Researcher: A phenylalanine on a loop near the N-terminus stands out at this site, with several binder side chains gathered around it. The target is a UBP-type domain-containing protein from Cnidaria.

Target sequence: MATGGSVPAESTGFAVEPKKDCPHVQSLRSVSTLHVDLSKPCGSCDNIGENWLCLVCSSVYCSRYVNSHMVEHNSQSGHVVVLSFSDMSVWCYGCDSYIASPLLQPIIKAAELAKFEGNK

Starting minibinder, 94 residues: QRLSLPGFDARLMKNNDSTYSLVISDGEKMLFFKYDKKTDVFYVLGKRPQDEPKVIDLSNLEESVEDIASQLPGLTPSSLADVIREMVEIAKSQ

Modelled complex:
């Protein structure tokens, strides 16, 4: 039987309270140089839309609602910080939490501009 | 696109030709929703992206969202239902 010790109650509701201090975000390199292209397909299945951007290596992979290739990328690479093209949220697999760090504002702002200007 | 929900930031975002995301925030907590207009299925997303989303019954919105609305102070089933209806109408018009 696989028991992982103490695990937080992750199914007690739907409301999200993002973590403000994430050491994995603080260790990211050159986030401000990442280019956000919402039309970039998933690197494994060519899906467009509902993709995530890996903030560690800039690869784009689809969400769990498509073919879960970003989850697979996390498992294979150990890269843990990803940005959703769907809702502009940032998730850290290492902290098991959404992240609301000031360090992410430049990339989140770039993604928001691409998303809302592209709605025309 | 911002939707009207007094006291909250409600943002509608198009993902592709069939799916839309809605994010509602009071500045500290957030709720994430997804609508698929090809299947006409509306979801509230779990606290983590790997958690199973919950299907919300669009034909009985106020009752279906009672336990969801209670998770943000000041959000009511009626006001959440109204925003969800507006989101679905916008999605179908596109």
């Amino acid at each position: 039987m696989a028991t992982g010790g103490s695990v937080p109650a992750e199914s007690t509701g739907f409301a999200v309270e993002p973590k403000k201090d994430c050491p994995h975000v603080q260790s990211l390199r050159s986030v401000s140089t990442l280019h956000v292209d919402l039309s970039k397909p998933c690197g494994s299945c060519d899906n467009i839309g509902e993709n995530w951007l890996c903030l560690v290596c800039s690869s784009v992979y689809c969400s769990r609602y498509v073919n879960s290739h970003m989850v697979e990328h996390n498992s294979q690479s150990g890269h843990v910080v990803v940005l959703s093209f769907s809702d502009m949220s940032v998730w850290c697999y290492g902290c098991d939490s959404y992240i609301a760090s000031p360090l992410l504002q430049p990339i989140i702002k770039a993604a928001e501009l691409a998303k809302f200007e592209g709605n025309k | 696109q911002r939707l009207s929900l007094p006291g909250f930031d409600a943002r509608l975002m198009k993902n592709n030709d069939s799916t839309y995301s809605l994010v509602i925030s009071d500045g500290e907590k957030m709720l994430f929703f997804k609508y698929d207009k090809k299947t006409d299925v509306f979801y509230v997303l779990g606290k983590r992206p790997q958690d199973e989303p919950k299907v919300i019954d669009l034909s009985n919105l106020e009752e279906s969202v009672e336990d969801i609305a209670s998770q943000l102070p000041g959000l009511t089933p009626s006001s959440l239902a109204d925003v969800i209806r507006e989101m679905v109408e916008i999605a179908k018009s596109q």

Modeller: The structures and binding effects are all computed, so experiments might tell a different story. Each step mutates the template, meaning the best binder so far.

Researcher: What does p.Asn16Lys + p.Lys34Glu do? Binder Asn16 grazes target Ile48, Gly49 and Glu50, and binder Lys34 forms a salt bridge with that glutamate.

Modeller: Predicted binding is essentially unchanged, so the template stays. Lys16 settles against target Leu38 and Ile48, while Glu34 faces a like charge in target Glu50. The added packing may offset the repulsion.

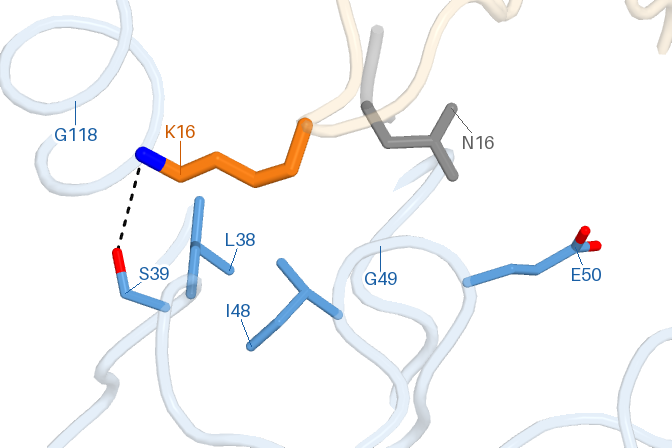
p.Asn16Lys, old side chain gray and new orange, with target residues including Leu38, Ile48 and Glu50 in blue. Only one of the repeated predictions is pictured each time, with dashes for its possible hydrogen bonds; some don't hold up in repeat predictions, and the text doesn't count them.

Researcher: And p.Gln50Glu + p.Pro53Tyr? Binder Gln50 hydrogen-bonds to target Asp96, and Pro53 rests on target Tyr65.

Modeller: The pair is predicted to impair binding and is dropped. Binder Glu50 sits near the negative target Asp96, and Tyr53 finds no lasting partner. Either could be responsible.

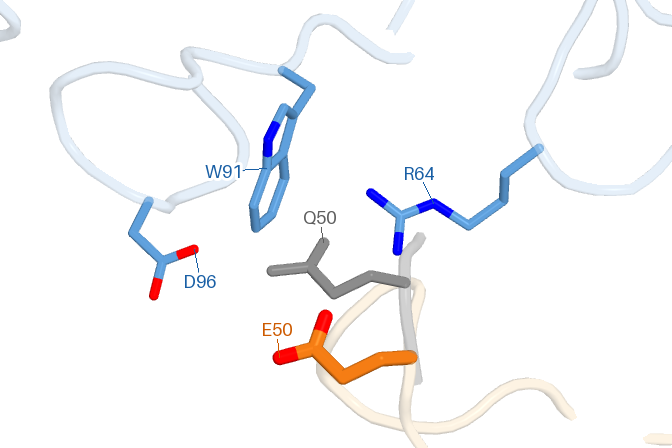
p.Gln50Glu with target Arg64, Trp91 and Asp96.

Researcher: What about p.Met13Tyr + p.Gln50Glu? Met13, on the binder's first strand, lies against target Asp87, Lys115 and Phe116, and Gln50 still bonds to target Asp96.

Modeller: Predicted binding is greatly improved, and this becomes the template. Tyr13 keeps those neighbours, adds target Met88 and hydrogen-bonds to target Glu112, so a ring with a polar tip seems to suit this mixed patch. Binder Glu50 now engages target Arg64 through a salt bridge and a backbone hydrogen bond, and touches target Val71. Neither mutation can take sole credit.

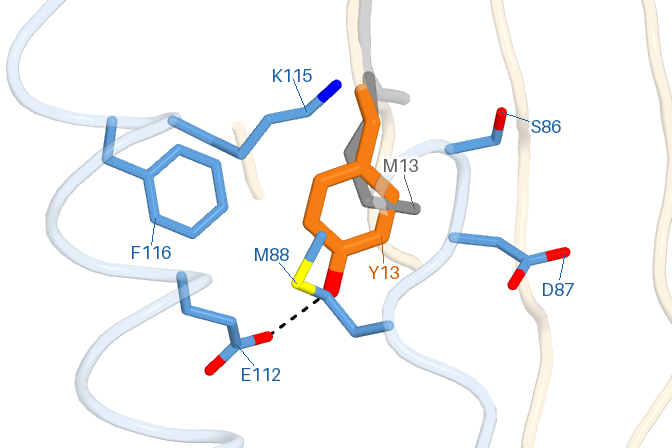
p.Met13Tyr with target Asp87, Met88, Glu112, Lys115 and Phe116.

Researcher: Take p.Lys34Arg, on the third strand. The lysine pairs with target Glu50 and leans on target Tyr65.

Modeller: This design is more likely to bind, by the model, and is carried forward. Arg34 keeps both contacts, and binder Asn15 gains a hydrogen bond to target Lys115. Arginine's broader charged group may hold the carboxylate better.

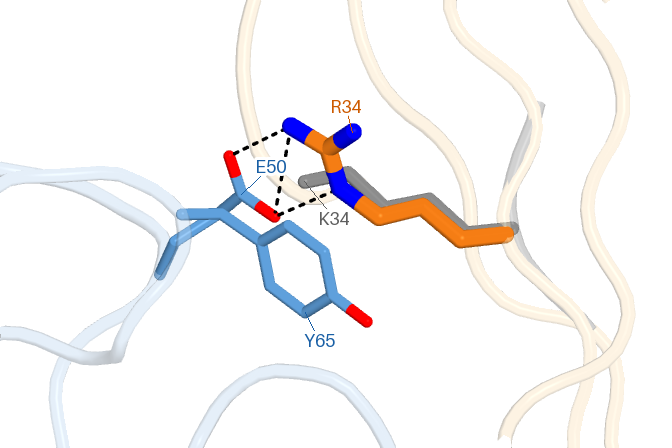
p.Lys34Arg with target Glu50 and Tyr65.

Researcher: How does p.Arg34Tyr + p.Glu50Asp fare? Binder Arg34 contacts target Glu50 and Tyr65, while binder Glu50 contacts target Arg64 and Val71.

Modeller: Predicted binding is sharply reduced, and the template stands. Tyr34 keeps both partners but swaps the salt bridge for a hydrogen bond. The shorter Asp50 retains only the backbone bond to target Arg64. Losing charge pairing at both positions is the likely cost.

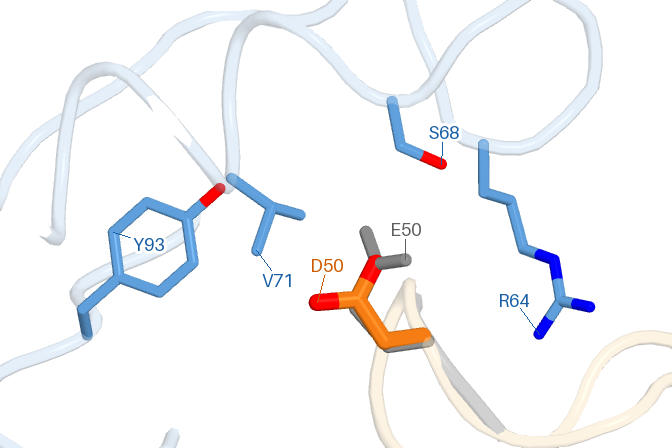
p.Glu50Asp with target Arg64, Ser68 and Val71.

Researcher: And p.Asn15Arg + p.Leu45Ala + p.Arg48Met? Asn15 meets target Glu50, Ser86 and Lys115, and Leu45 skims target Phe14 and Tyr65. Arg48 lies on target Trp91 and pairs with target Asp96.

Modeller: Together they are predicted to diminish binding greatly, so none is kept. Arg15 gains salt bridges to target Glu50 and Asp87, but binder Thr19 and Ser21 lose their hydrogen bonds to the target. Ala45 remains peripheral, and Met48 hardly reaches either partner. The new charge pairs apparently cannot repay these losses.

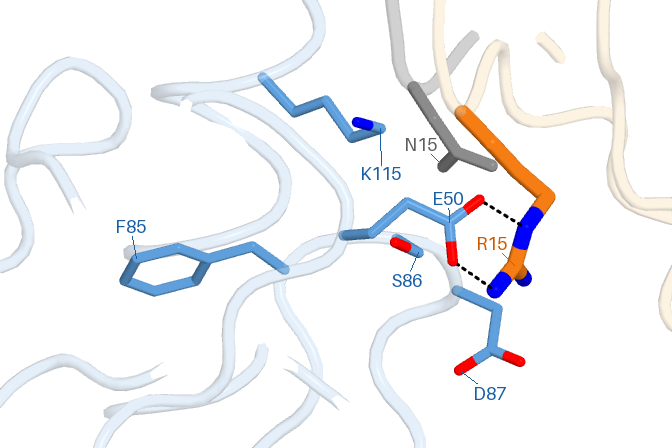
p.Asn15Arg with target Glu50, Ser86, Asp87 and Lys115.

Researcher: What of p.Met30Leu? This third-strand methionine bonds backbone to backbone with target Val16 and touches target Pro18.

Modeller: Predicted binding is about the same, and the template stays. Leu30 keeps both contacts and adds packing against target Val16, though binder Glu28 loses a salt bridge to target Lys20. A main-chain bond probably tolerates either hydrophobic side chain.

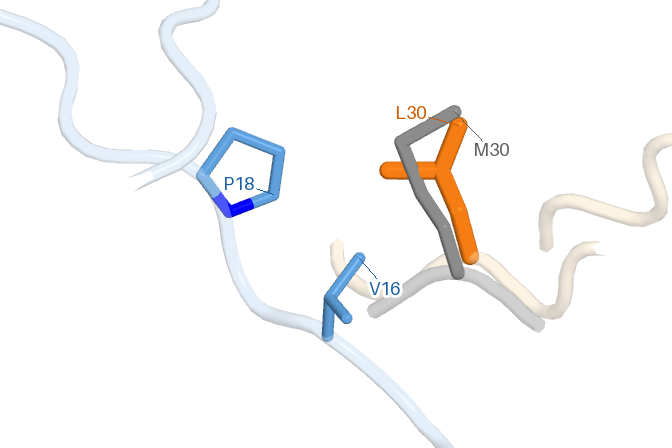
p.Met30Leu with target Val16 and Pro18.

Researcher: And p.Glu50Gly, in the binder loop that contacts target Arg64 and Val71?

Modeller: It is far less likely to bind, by the model, and is discarded. Gly50 only brushes target Arg64 and Tyr65, and binder Glu52 also loses its salt bridge to that arginine. Glycine removes the side chain and may loosen the whole loop.

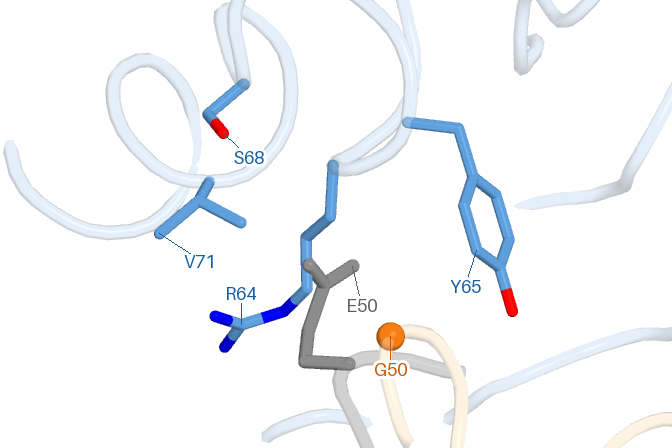
p.Glu50Gly with target Arg64, Tyr65 and Val71.

Researcher: Consider p.Arg34Val + p.Glu50Asn + p.Gln71Val. The first two residues pair with target Glu50 and Arg64, respectively. Gln71, on the binder's first helix, touches target Gly13 and Phe14 and hydrogen-bonds to the target backbone at Phe14 and Ala15.

Modeller: This step is predicted to impair binding severely and is dropped. Val34 loses steady contact, Asn50 scarcely reaches target Arg64, and binder Val71 merely rests on target Ala15. The lost polar bonds probably explain it, though their shares cannot be separated.

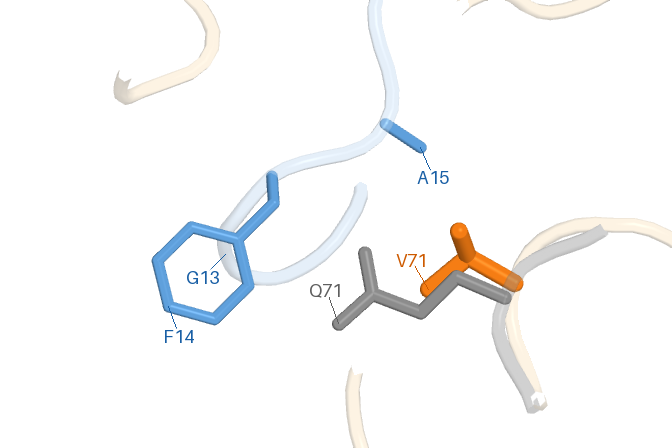
p.Gln71Val with target Gly13, Phe14 and Ala15.

Researcher: What about p.Gln71Glu alone, against that same stretch of target backbone?

Modeller: Predicted binding is practically unchanged, so glutamine stays. Glu71 still hydrogen-bonds to target Phe14 and Ala15, suggesting that reach and an acceptor oxygen matter more here than charge.

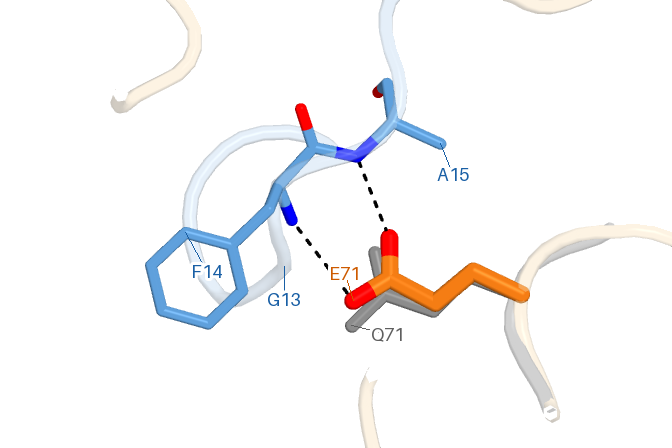
p.Gln71Glu with target Gly13, Phe14 and Ala15.

Researcher: And p.Asn16Val + p.Lys29Arg + p.Leu45Lys? The old contacts are all faint: Asn16 with target Glu50, Lys29 with target Val16 and Glu17, and Leu45 with target Phe14 and Tyr65.

Modeller: Predicted binding is reduced, and the template holds. Binder Val16 meets target Ile48 and Gly49, Arg29 meets target Ala15, and Lys45 touches target Tyr65 and pairs with target Asp87. However, binder Asp17 nears the like-charged target Glu50, and the first strand loses contacts with target Lys115 and Phe116, which may outweigh the gains.

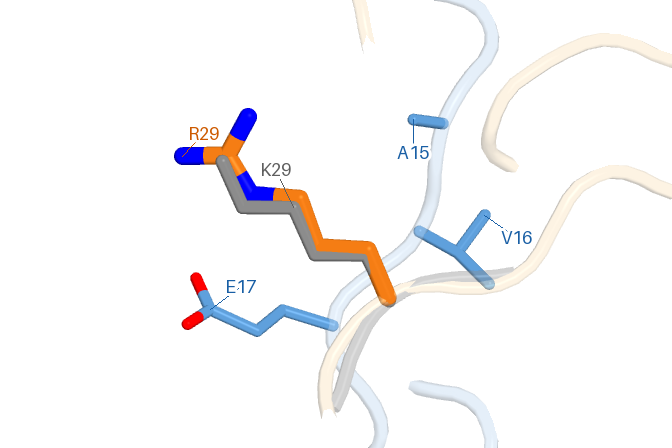
p.Lys29Arg with target Ala15, Val16 and Glu17.

Researcher: How about p.Asn15Phe + p.Leu31Val + p.Pro49Lys? Asn15 contacts target Glu50, Ser86 and Lys115, Leu31 covers target Phe14 and Ala15, and Pro49 nestles among target Trp52, Trp91 and Tyr98.

Modeller: By the model, that design is much less likely to bind, so it is set aside. Phe15 lacks the hydrogen bond to target Lys115, while Val31 keeps its partners. Lys49 gains a backbone bond to target Arg64 but, of the target's rings, retains only Trp91. Compact proline probably fits that aromatic cluster better, though its effect is not isolated.

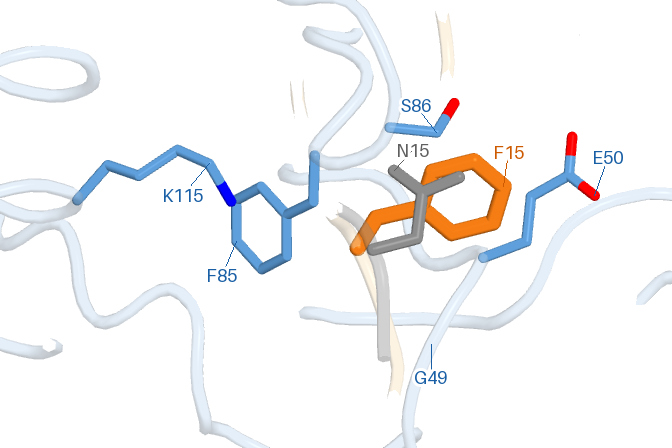
p.Asn15Phe with target Gly49, Glu50, Ser86 and Lys115.

Researcher: And p.Asn16Leu + p.Asp17Asn + p.Ser21Arg? Asn16 grazes target Glu50, Asp17 has no regular partner, and Ser21, on the second strand, hydrogen-bonds to the backbone of target Ser86.

Modeller: They are predicted to boost binding, and all enter the template. Leu16 lies against target Ser39 and Ile48, Asn17 hydrogen-bonds to target Glu50, and Arg21 bridges target Glu50 and Asp87 while bonding to target Ser86. Removing a negative charge and adding a positive one plausibly suits this acidic patch, and the packing may help too. Binder Glu50 does lose its salt bridge to target Arg64.

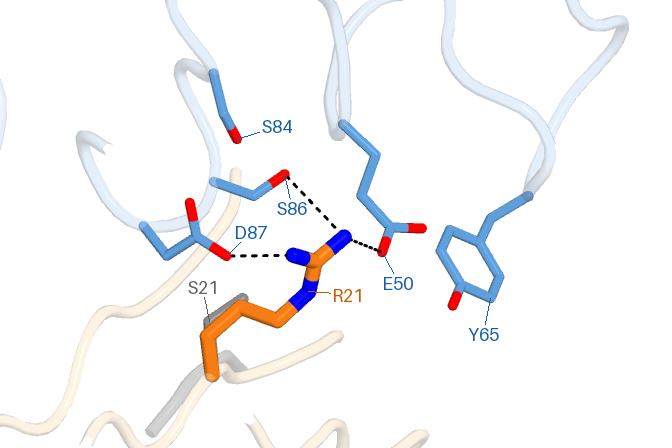
p.Ser21Arg with target Glu50, Ser86 and Asp87.

Researcher: What does p.Arg11Lys + p.Lys47Met do? Arg11 pairs with target Glu112, and Lys47 runs along target Gly13, Phe14 and Ala15.

Modeller: Predicted binding stays about level, and neither is adopted. Lys11 preserves the salt bridge, and Met47 still covers target Gly13 and Phe14. Each seems to supply much the same chemistry: a charge at 11 and a packing chain at 47.

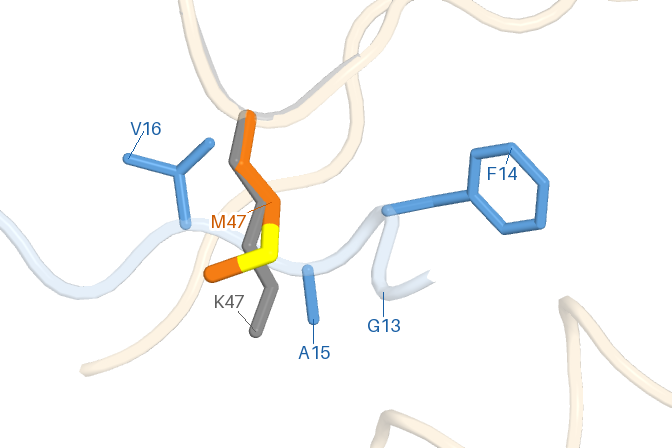
p.Lys47Met with target Gly13, Phe14 and Ala15.

Researcher: And p.Pro53Leu, where the loop proline rests on target Tyr65?

Modeller: It is predicted to diminish binding, so proline stays. Leu53 contacts target Phe14 instead, and binder Arg48 and Glu50 lose packing against target Asp96 and Val71, respectively. Proline may set the loop's shape, which also fits the earlier tyrosine result.

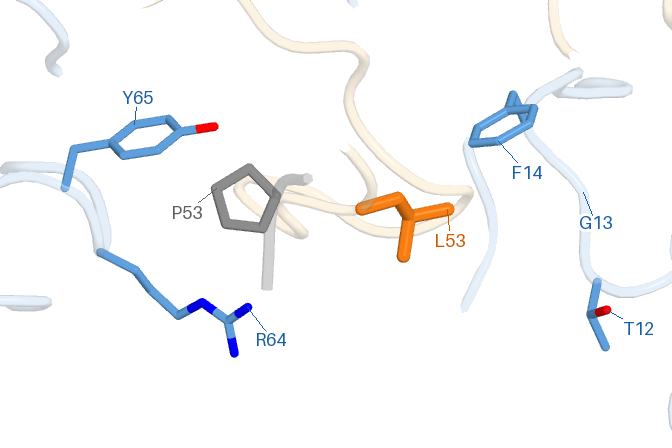
p.Pro53Leu with target Phe14, Arg64 and Tyr65.

Researcher: Take p.Leu16Met + p.Arg34Ala + p.Asp51His. Leu16 touches target Ser39 and Ile48, Arg34 holds target Glu50 and Tyr65, and Asp51 has a backbone hydrogen bond with target Arg64.

Modeller: Predicted binding is greatly reduced, leaving the template in place. Met16 keeps its neighbours, but Ala34 falls out of contact, His51 loses the backbone bond, and binder Asn17 releases target Glu50. The weakened network around that glutamate is a likely contributor.

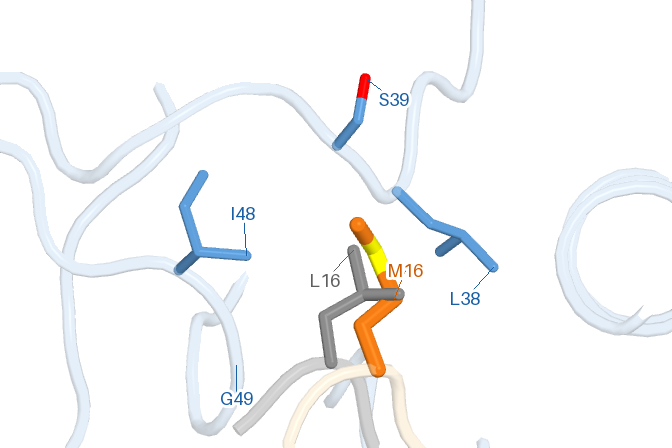
p.Leu16Met with target Ser39 and Ile48.

Researcher: What about p.Lys29Leu? This loop lysine leans on target Glu17.

Modeller: Predicted binding is effectively unchanged, and lysine is retained. Leu29 makes the same contact, so the charge probably adds little.

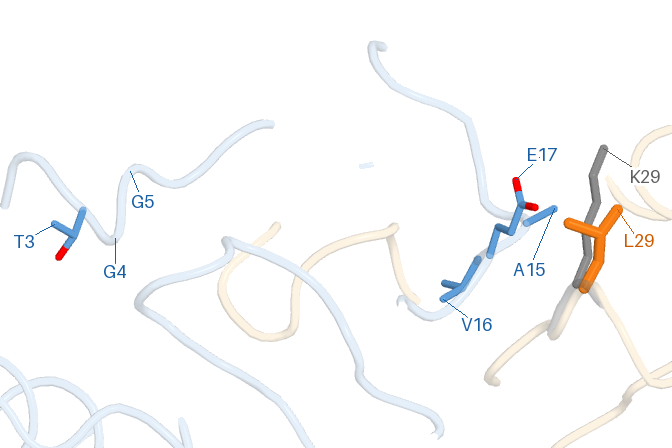
p.Lys29Leu with target Ala15, Val16 and Glu17.

Researcher: Which design is best overall?

Modeller: The template carrying p.Met13Tyr + p.Asn16Leu + p.Asp17Asn + p.Ser21Arg + p.Lys34Arg + p.Gln50Glu. It is far more likely to bind than the starting design, by the model, and its interface is predicted with confidence.

Its sequence: QRLSLPGFDARLYKNLNSTYRLVISDGEKMLFFRYDKKTDVFYVLGKRPEDEPKVIDLSNLEESVEDIASQLPGLTPSSLADVIREMVEIAKSQ

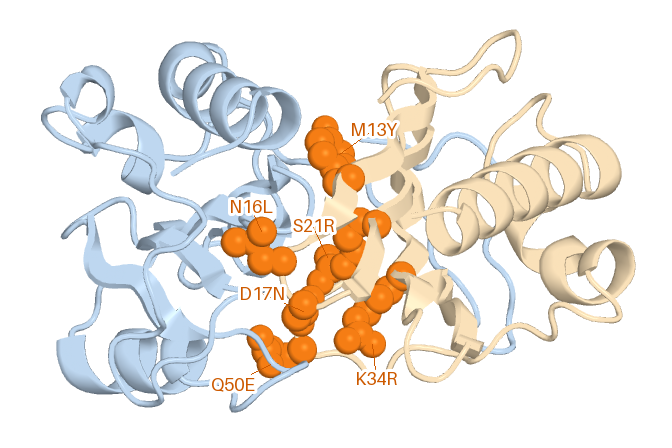
The final complex, target pale blue and binder pale orange, with side chains that differ from the start as orange spheres.

Researcher: So what does this target want from a binder?

Modeller: Around target Glu50 and Asp87, the predictions favor well-placed positive charge: binder Arg34, plus Arg21 in the company of neutral Asn17 and hydrophobic Leu16. They also favor, as a pair, binder Tyr13 against the target helix bearing Glu112 and Lys115, and binder Glu50 beside target Arg64.

The target's aromatic residues are met by binder Pro49 at Trp52, Trp91 and Tyr98, and by binder Pro53 at Tyr65, while binder Arg48 pairs with target Asp96. Target Phe14 takes hydrophobic packing, with glutamine or glutamate at binder position 71 bonding to its backbone.

The tested swaps at binder positions 11, 30 and 47 are tolerated, as is leucine at 29. The predictions disfavor shortening binder Glu50 or replacing Pro53. They also argue against uncharged residues at binder positions 34 and 48, bulky ones at 15 and replacing Pro49, although that evidence comes only from combined mutations.